# A nanobody against the strand and helix of PurS

A phenylalanine lies near one end of a β-strand in PurS, a subunit of phosphoribosylformylglycinamidine synthase from a Trueperaceae bacterium. That strand and a neighboring glutamate-rich helix form the site for this nanobody. The structures and binding outcomes described here are computational predictions, not experimental measurements.

Target sequence: MPEFRAVVLVMLKPSLLDPQGRAVERTVQRLGSKNVKDMRIGKRIELFIEGDREAVEVQLEGLAREVLSNPITEDFSIQLSEL

Starting nanobody: QVQLVESGGGLVQAGDSLRLSCAASGRGEIIFVMAWFRQAPGKEREFVAAIRSINGRTYYADSVRGRFTISKDNAKNTVNLRMNSLKSEDTAIYYCAASVTYYSGPVFGEEDYDYWGQGTQVTVSS

Computed backbone of the complex, before any changes:
């Protein structure tokens, strides 16, 4: 069966405050980089998955939406490469 | 890399129909969204329609809703734009675009697309 490499990026929605991003942003500014603004932090999730292409696309979208992210507070993106 | 080739443009009269096609080719990358944008003389390029590969969900600009239909040919790696009830305001260069990124959010901006075709001219005379 075909094998794929996937990268899923998960970020808080732009309209929501990002407490972790803000905490790091303030630290970076305190250490001298005061020109840094609007820092946001997310997750990069790398995985391999095998199966029929169309089934893999559907499965991965479902995982990203239901398990890897919180659909109320986060957006995600997926890139998929066949190996 | 992905290569996109548009076809089907031409000169038609107001009220006519026209079908544009976009063939995608390339290796290794998965296309999640294909879309059409257009650029009229003296204007910025604007979103027209898009279709997602996963669920076939379609999106349309308000100016074309009800008149244009985007569809995907499952037997070929192509996307089509059927344009009905054409108006002189639809005169533009139509560009095919593709994204190799699935975004959970909207896909209406040029920045959401990684690959672009060369464009095909559509001219609607009154």
């Amino acid at each position: 069966m075909p094998e794929f490499r996937a990268v899923v990026l998960v970020m808080l929605k732009p309209s929501l405050l990002d407490p972790q991003g803000r905490a790091v942003e303030r630290t970076v500014q305190r250490l001298g980089s005061k020109n840094v603004k609007d820092m946001r932090i997310g997750k990069r999730i790398e995985l391999f998955i095998e199966g029929d292409r169309e089934a893999v696309e559907v499965q991965l979208e479902g995982l990203a939406r239901e398990v890897l992210s919180n659909p109320i507070t986060e957006d995600f993106s997926i890139q998929l490469s066949e190996l | 890399q992905v290569q996109l080739v548009e076809s089907g443009g031409g000169l038609v009269q107001a009220g006519d129909s026209l079908r544009l096609s976009c063939a995608a080719s390339g290796r290794g990358e998965i296309i999640f969204v294909m879309a059409w944008f257009r650029q009229a003389p003296g204007k910025e390029r604007e979103f027209v329609a898009a279709i997602r590969s996963i669920n076939g969900r379609t999106y349309y600009a308000d100016s074309v809703r009800g008149r244009f239909t985007i569809s995907k040919d499952n037997a070929k790696n192509t996307v089509n734009l059927r344009m009905n009830s054409l108006k002189s305001e639809d005169t533009a260069i139509y560009y095919c675009a593709a994204s190799v990124t699935y975004y959970s959010g909207p896909v209406f901006g040029e920045e959401d697309y990684d690959y672009w075709g060369q464009g095909t001219q559509v001219t609607v005379s009154s």

Numbering runs sequentially along each chain, without an antibody numbering scheme. The binder's CDR3 follows the target strand through F76, S77, I78 and Q79, while CDR1 and CDR2 reach the helix around target E57. Each variant is compared with the parent sequence, the best design up to that point.

## CDR1 and CDR3 across the site

The first variant combines I30→T, Y102→D and S104→D. Binder I30 rests against target R53, E57 and L80. Y102 touches E61, F76 and I78, with a backbone hydrogen bond to I78, and S104 bonds to the backbone of F76. The calculation strongly disfavors the combination and cannot place it reliably. Adding carboxylates near an acidic surface is a plausible cause, although the changes cannot be separated here.

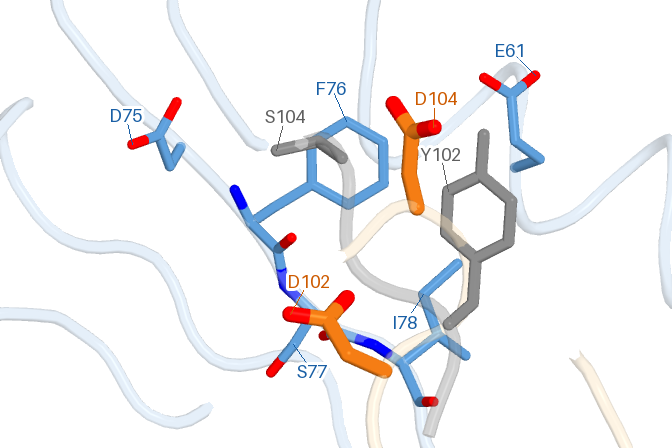
Y102→D and S104→D, laid onto the parent's pose near target E61, F76 and I78, with old side chains gray, new ones orange and target residues blue. Each close-up shows one of several predicted models, with close polar atoms joined by dashes; a bond that most other predictions lack is treated as absent in the text.

Next come V33→A, V100→F and D112→L. Of these binder residues, only V100 reaches the target, grazing I78 and Q79. This variant is predicted to bind better and becomes the parent sequence. F100 lies against Q79, while A33 and L112 make no lasting contact. Added surface or the removal of a negative charge could contribute, but no single change can be credited.

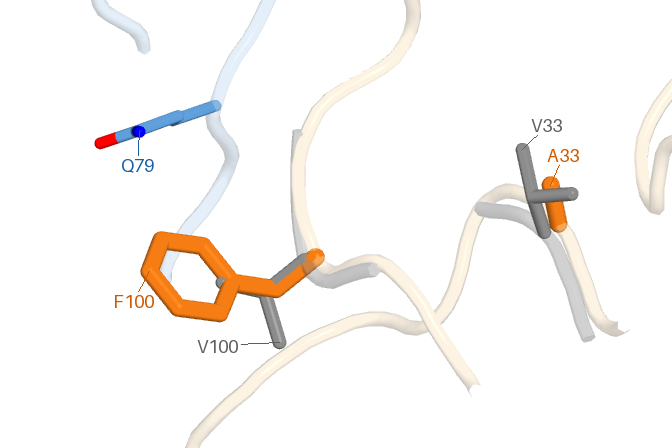
V100→F and V33→A, shown with target Q79.

## CDR1 between helix and strand

F32→Y adds a hydroxyl to a binder ring that sits against target E57, I78 and L80. The predicted effect is strongly negative. Tyrosine only brushes those same residues, suggesting that the hydroxyl is hard to accommodate and keeps the ring from settling against the nonpolar side chains.

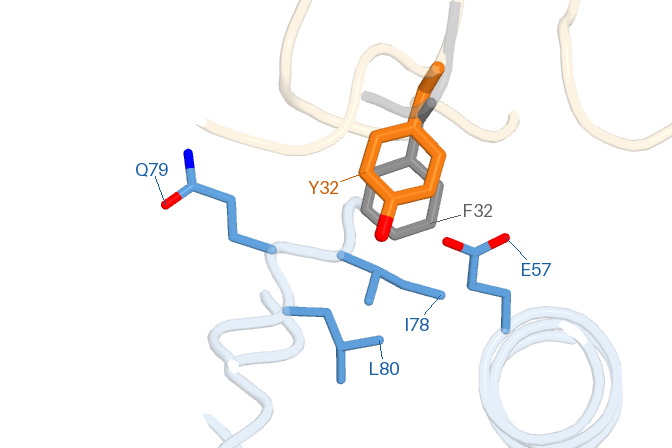
F32→Y beside target E57, I78, Q79 and L80.

I30→Y enlarges the binder side chain that meets target R53, E57 and L80. It is predicted to impair binding severely. The tyrosine keeps R53, reaches F4 and hydrogen-bonds to E82, but leaves E57 and L80. An exposed hydrogen bond probably compensates poorly for the close fit of isoleucine against L80.

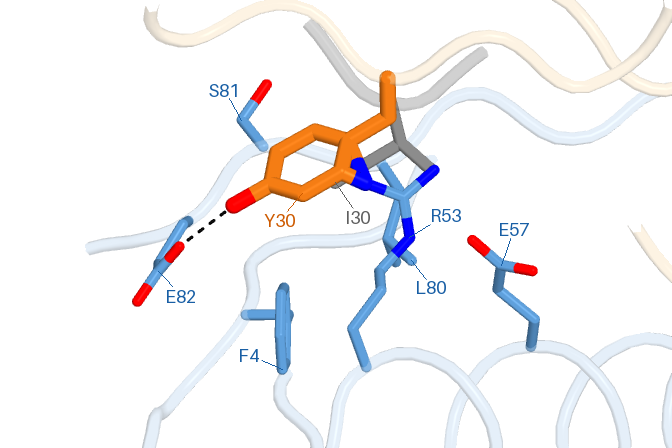
I30→Y among target F4, R53, E57, L80 and E82.

## CDR3 beside F76 and I78

S104→D now appears alone, replacing the binder serine that touches target F76 and bonds to its backbone through both main chain and side chain. The variant is strongly disfavored by the calculation. No dependable binding mode emerges. Aspartate cannot donate a hydrogen bond as the serine hydroxyl does, and its charge may also be repelled by target D75.

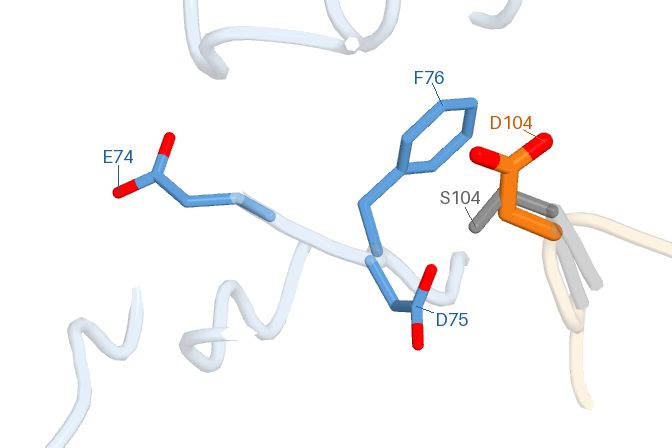
S104→D, laid onto the parent's pose near target E74, D75 and F76.

Y102→N puts a small amide in place of the binder ring that spans target E61, F76 and I78. Predicted binding is much worse, and the position of the nanobody becomes uncertain. Asparagine is probably too short and polar to cover this patch between helix and strand.

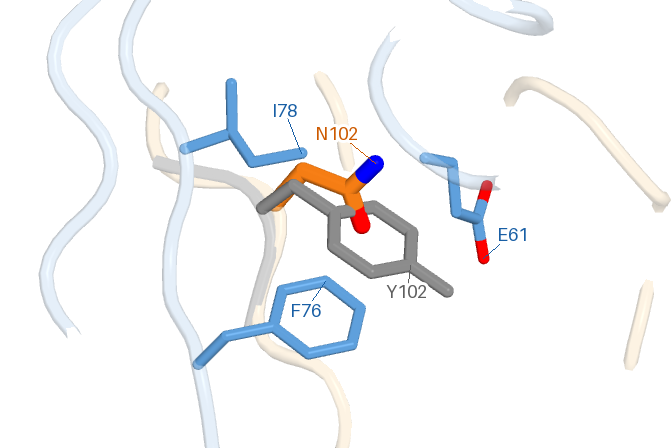
Y102→N with target E61, F76 and I78.

Y102→K replaces the same ring with a long, positively charged side chain. This is predicted to be very harmful, again without a settled pose. Lysine could in principle pair with target E61, but it appears unable to substitute for a broad aromatic face against F76 and I78.

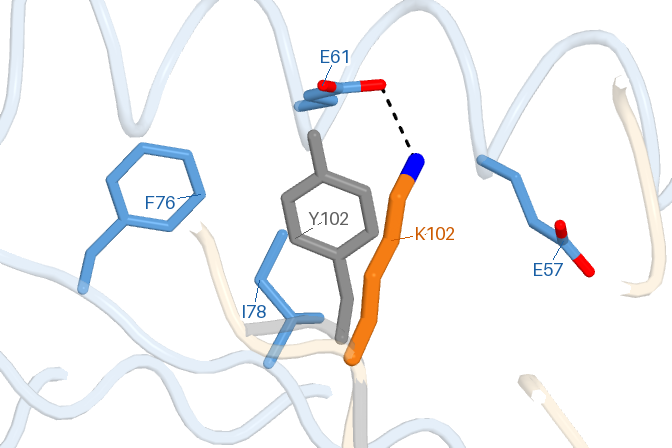
Y102→K near target E57, E61, F76 and I78.

With S104→H, an imidazole replaces the binder hydroxyl that bonds to the backbone of target F76. The predicted effect is large and negative. H104 has no persistent contact, so the backbone pairing at this position is gone. Hydrogen bonds appear elsewhere, from binder G28, S53 and N74 to target E82, E57 and E54 respectively. The bulkier residue may push this end of CDR3 away and shift the nanobody.

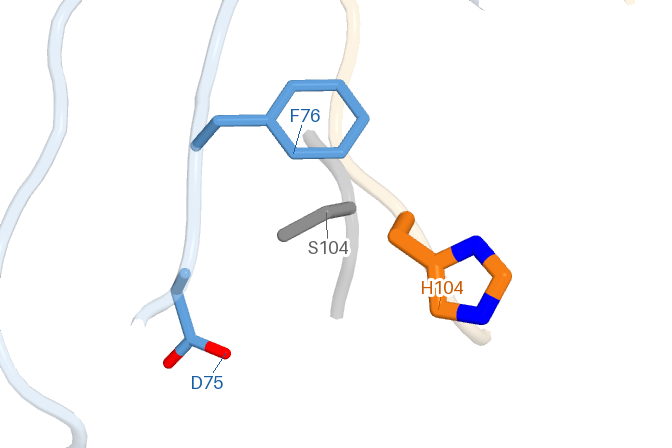
S104→H beside target D75 and F76.

Another variant joins F100→A, Y102→F and S104→R. In the parent sequence, F100 touches target Q79, Y102 covers E61, F76 and I78, and S104 bonds to F76. The calculation disfavors the set by a wide margin. F102 keeps the tyrosine's contacts, A100 only skims the strand, and R104 touches F76 without the hydrogen bonds. Binder I54 also loses target E61, while G28 gains a backbone bond to E82. Arginine is a likely culprit, given the other results at 104, but it is not isolated.

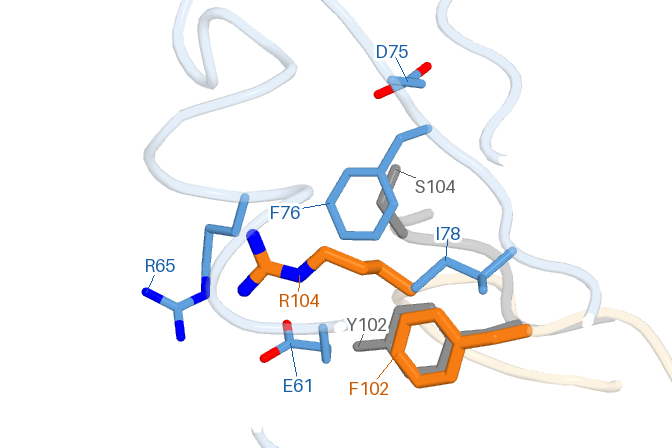
Y102→F and S104→R near target E61, R65, D75, F76 and I78.

## CDR3 at S77 and D75

Y103→L exchanges the binder ring lying over target S77 for a branched aliphatic group. The variant is predicted to bind far worse. Leucine makes only glancing contact with F76 and S77. A small residue such as serine leaves the strand's surface open, and a flat ring probably covers it better.

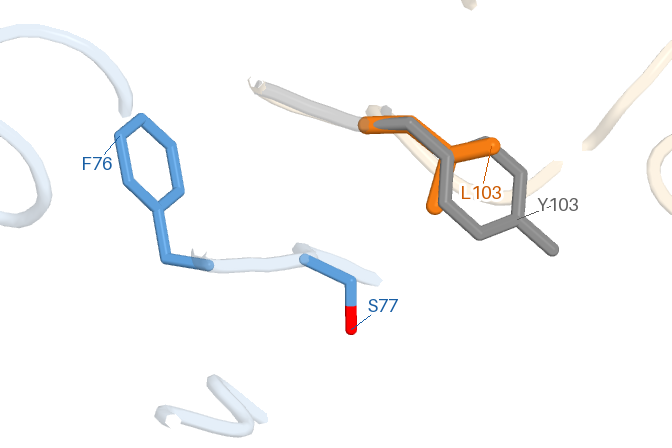
Y103→L beside target F76 and S77.

G105→Y adds a side chain at a binder position with no regular target contact. The change is predicted to improve binding and is carried forward. Y105 rests against target D75, which likely helps by extending the interface along the strand. Replacing glycine may also reduce the loop's flexibility.

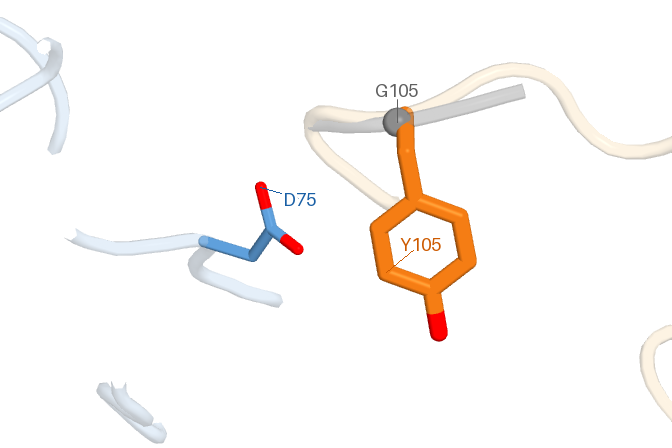
G105→Y with target D75.

## CDR2 at the helix and the flanks of CDR3

I54→T shortens a binder side chain that contacts target E57, V58 and E61, and makes it more polar. The calculation disfavors it. Threonine retains only E57, suggesting that isoleucine is useful for covering valine and the carbon portions of the glutamates.

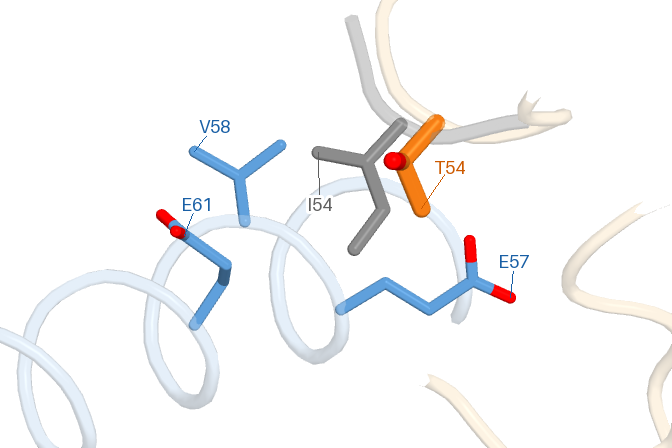
I54→T against target E57, V58 and E61.

F100→P and V107→P introduce prolines on either side of the binder's strand-pairing segment. F100 touches target Q79, whereas V107 has no stable contact. The predicted effect is positive, and both enter the parent sequence. P100 only grazes I78 and Q79, and P107 stays clear of the target. The contacts do not explain the gain, though proline may help hold the loop in a suitable shape.

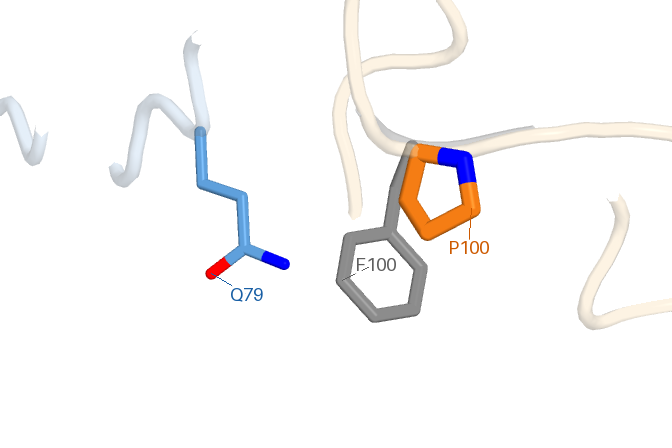
F100→P near target Q79.

I54→H places a polar ring where the binder's isoleucine meets target E57 and E61. It is predicted to impair binding greatly. Histidine touches and hydrogen-bonds to E61 but loses E57. As with threonine, less of the helix is covered, so a nonpolar fit seems to matter more here than a bond to glutamate.

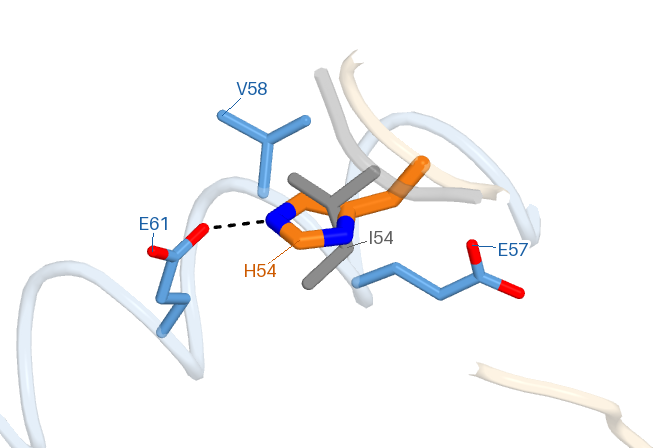
I54→H beside target E57, V58 and E61.

P100→F restores phenylalanine where the binder's proline lightly touches target I78 and Q79. The change is predicted to be harmless but no real help, and proline stays. The ring regains its contact with Q79, which therefore seems dispensable. Since P107 is present in both designs, the earlier gain from the proline pair probably comes mainly from V107→P.

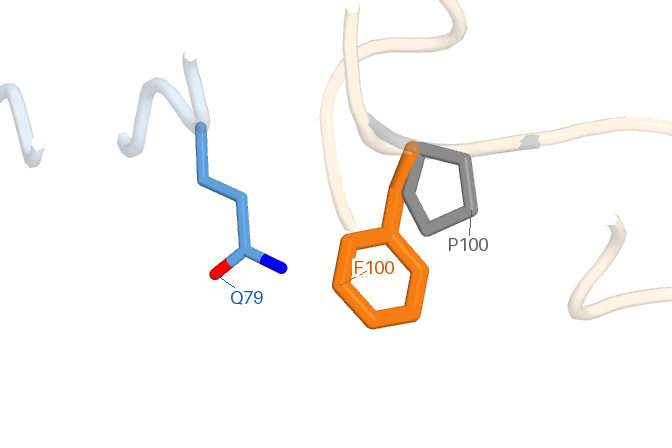
P100→F with target Q79.

## The strand interface and the loop beyond it

F32→R, Y102→I and S104→E are made together. Binder F32 contacts target E57 and L80, Y102 covers F76 and I78 and now also hydrogen-bonds to E61, and S104 bonds to F76. This variant is predicted to bind much worse, and the model finds no convincing arrangement for the complex. Losing both rings and the small hydroxyl probably undermines the fit, but their individual shares are unknown.

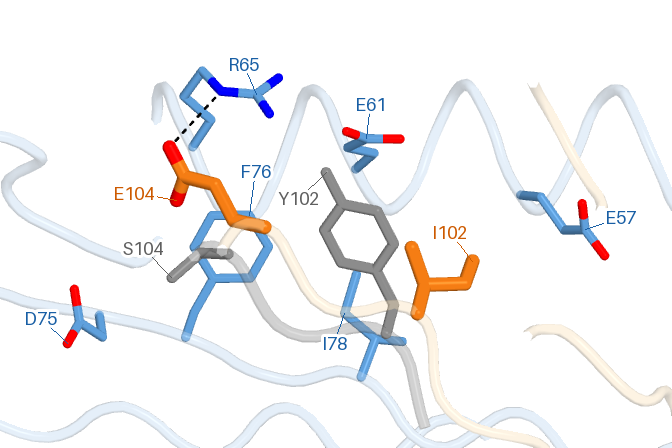
Y102→I and S104→E among target E57, E61, R65, D75, F76 and I78.

S104→T adds just a methyl group to the binder serine bonded to target F76. The calculation strongly disfavors it. Threonine still touches F76, but trades the bonds to its backbone for one to D75, and binder Y105 loses D75. At the other end, binder G28 and I30 gain backbone bonds to target E82 and L80, and I30 gains contact with E57. Even a small branch seems enough to disturb the close approach to F76.

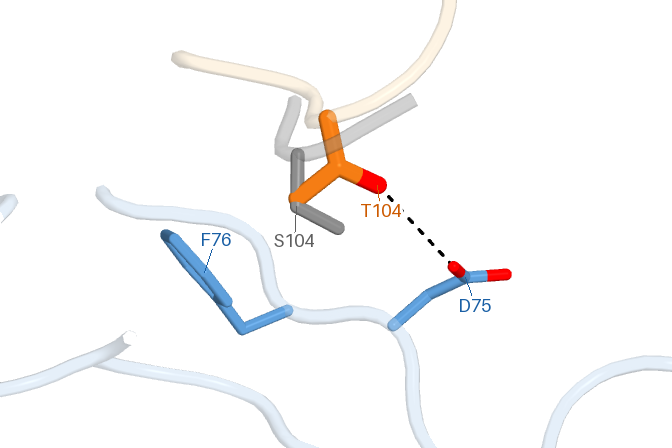
S104→T beside target D75 and F76.

P106→G frees the backbone at a binder position that makes no sustained contact. This is predicted to be helpful and is kept. G106 also stays off the target, while binder F32 gains contact with target Q79 and Y102 loses its hydrogen bond to E61. The benefit is presumably indirect, perhaps an easier turn between Y105 and P107.

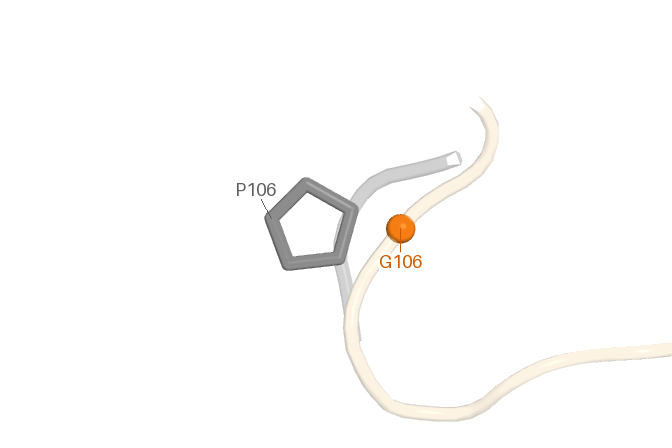
P106→G, with no target residue close enough to be drawn.

## What the PurS surface asks of a binder

The best design carries V33→A, V100→P, G105→Y, P106→G, V107→P and D112→L. It is predicted to bind far better than the starting nanobody, and its interface is modelled with confidence.

Final nanobody: QVQLVESGGGLVQAGDSLRLSCAASGRGEIIFAMAWFRQAPGKEREFVAAIRSINGRTYYADSVRGRFTISKDNAKNTVNLRMNSLKSEDTAIYYCAASPTYYSYGPFGEELYDYWGQGTQVTVSS

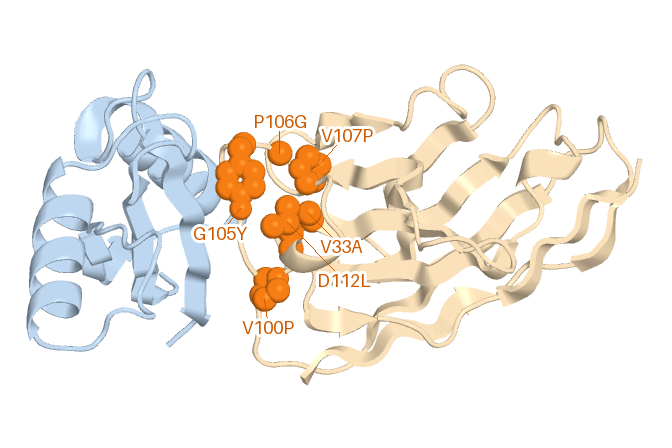
The final complex, with the target pale blue, the binder pale orange and side chains that differ from the start as orange spheres.

The predictions favor a CDR3 that pairs with the target strand, through the backbones of binder Y102 and S104 at target I78 and F76, with T101 bonding to Q79. Position 104 calls for serine, since every larger residue tried there fares badly. Aromatic rings are favored at 102 over the F76 and I78 patch, at 103 over S77 and at 105 against D75. Position 100 accepts proline or phenylalanine, and the loop does best with glycine at 106 and proline at 107, both away from the target.

Toward the helix, the calculation prefers nonpolar binder residues: I30 against target L80, F32 between E57 and the strand, and I54 across E57 and E61. The changes to avoid are charged or small polar replacements for Y102, added bulk at 104, tyrosine at 30 or 32, and polar groups at 54. Although the site is acidic, the predictions favor close nonpolar contact and intact backbone pairing over new side-chain hydrogen bonds to its carboxylates.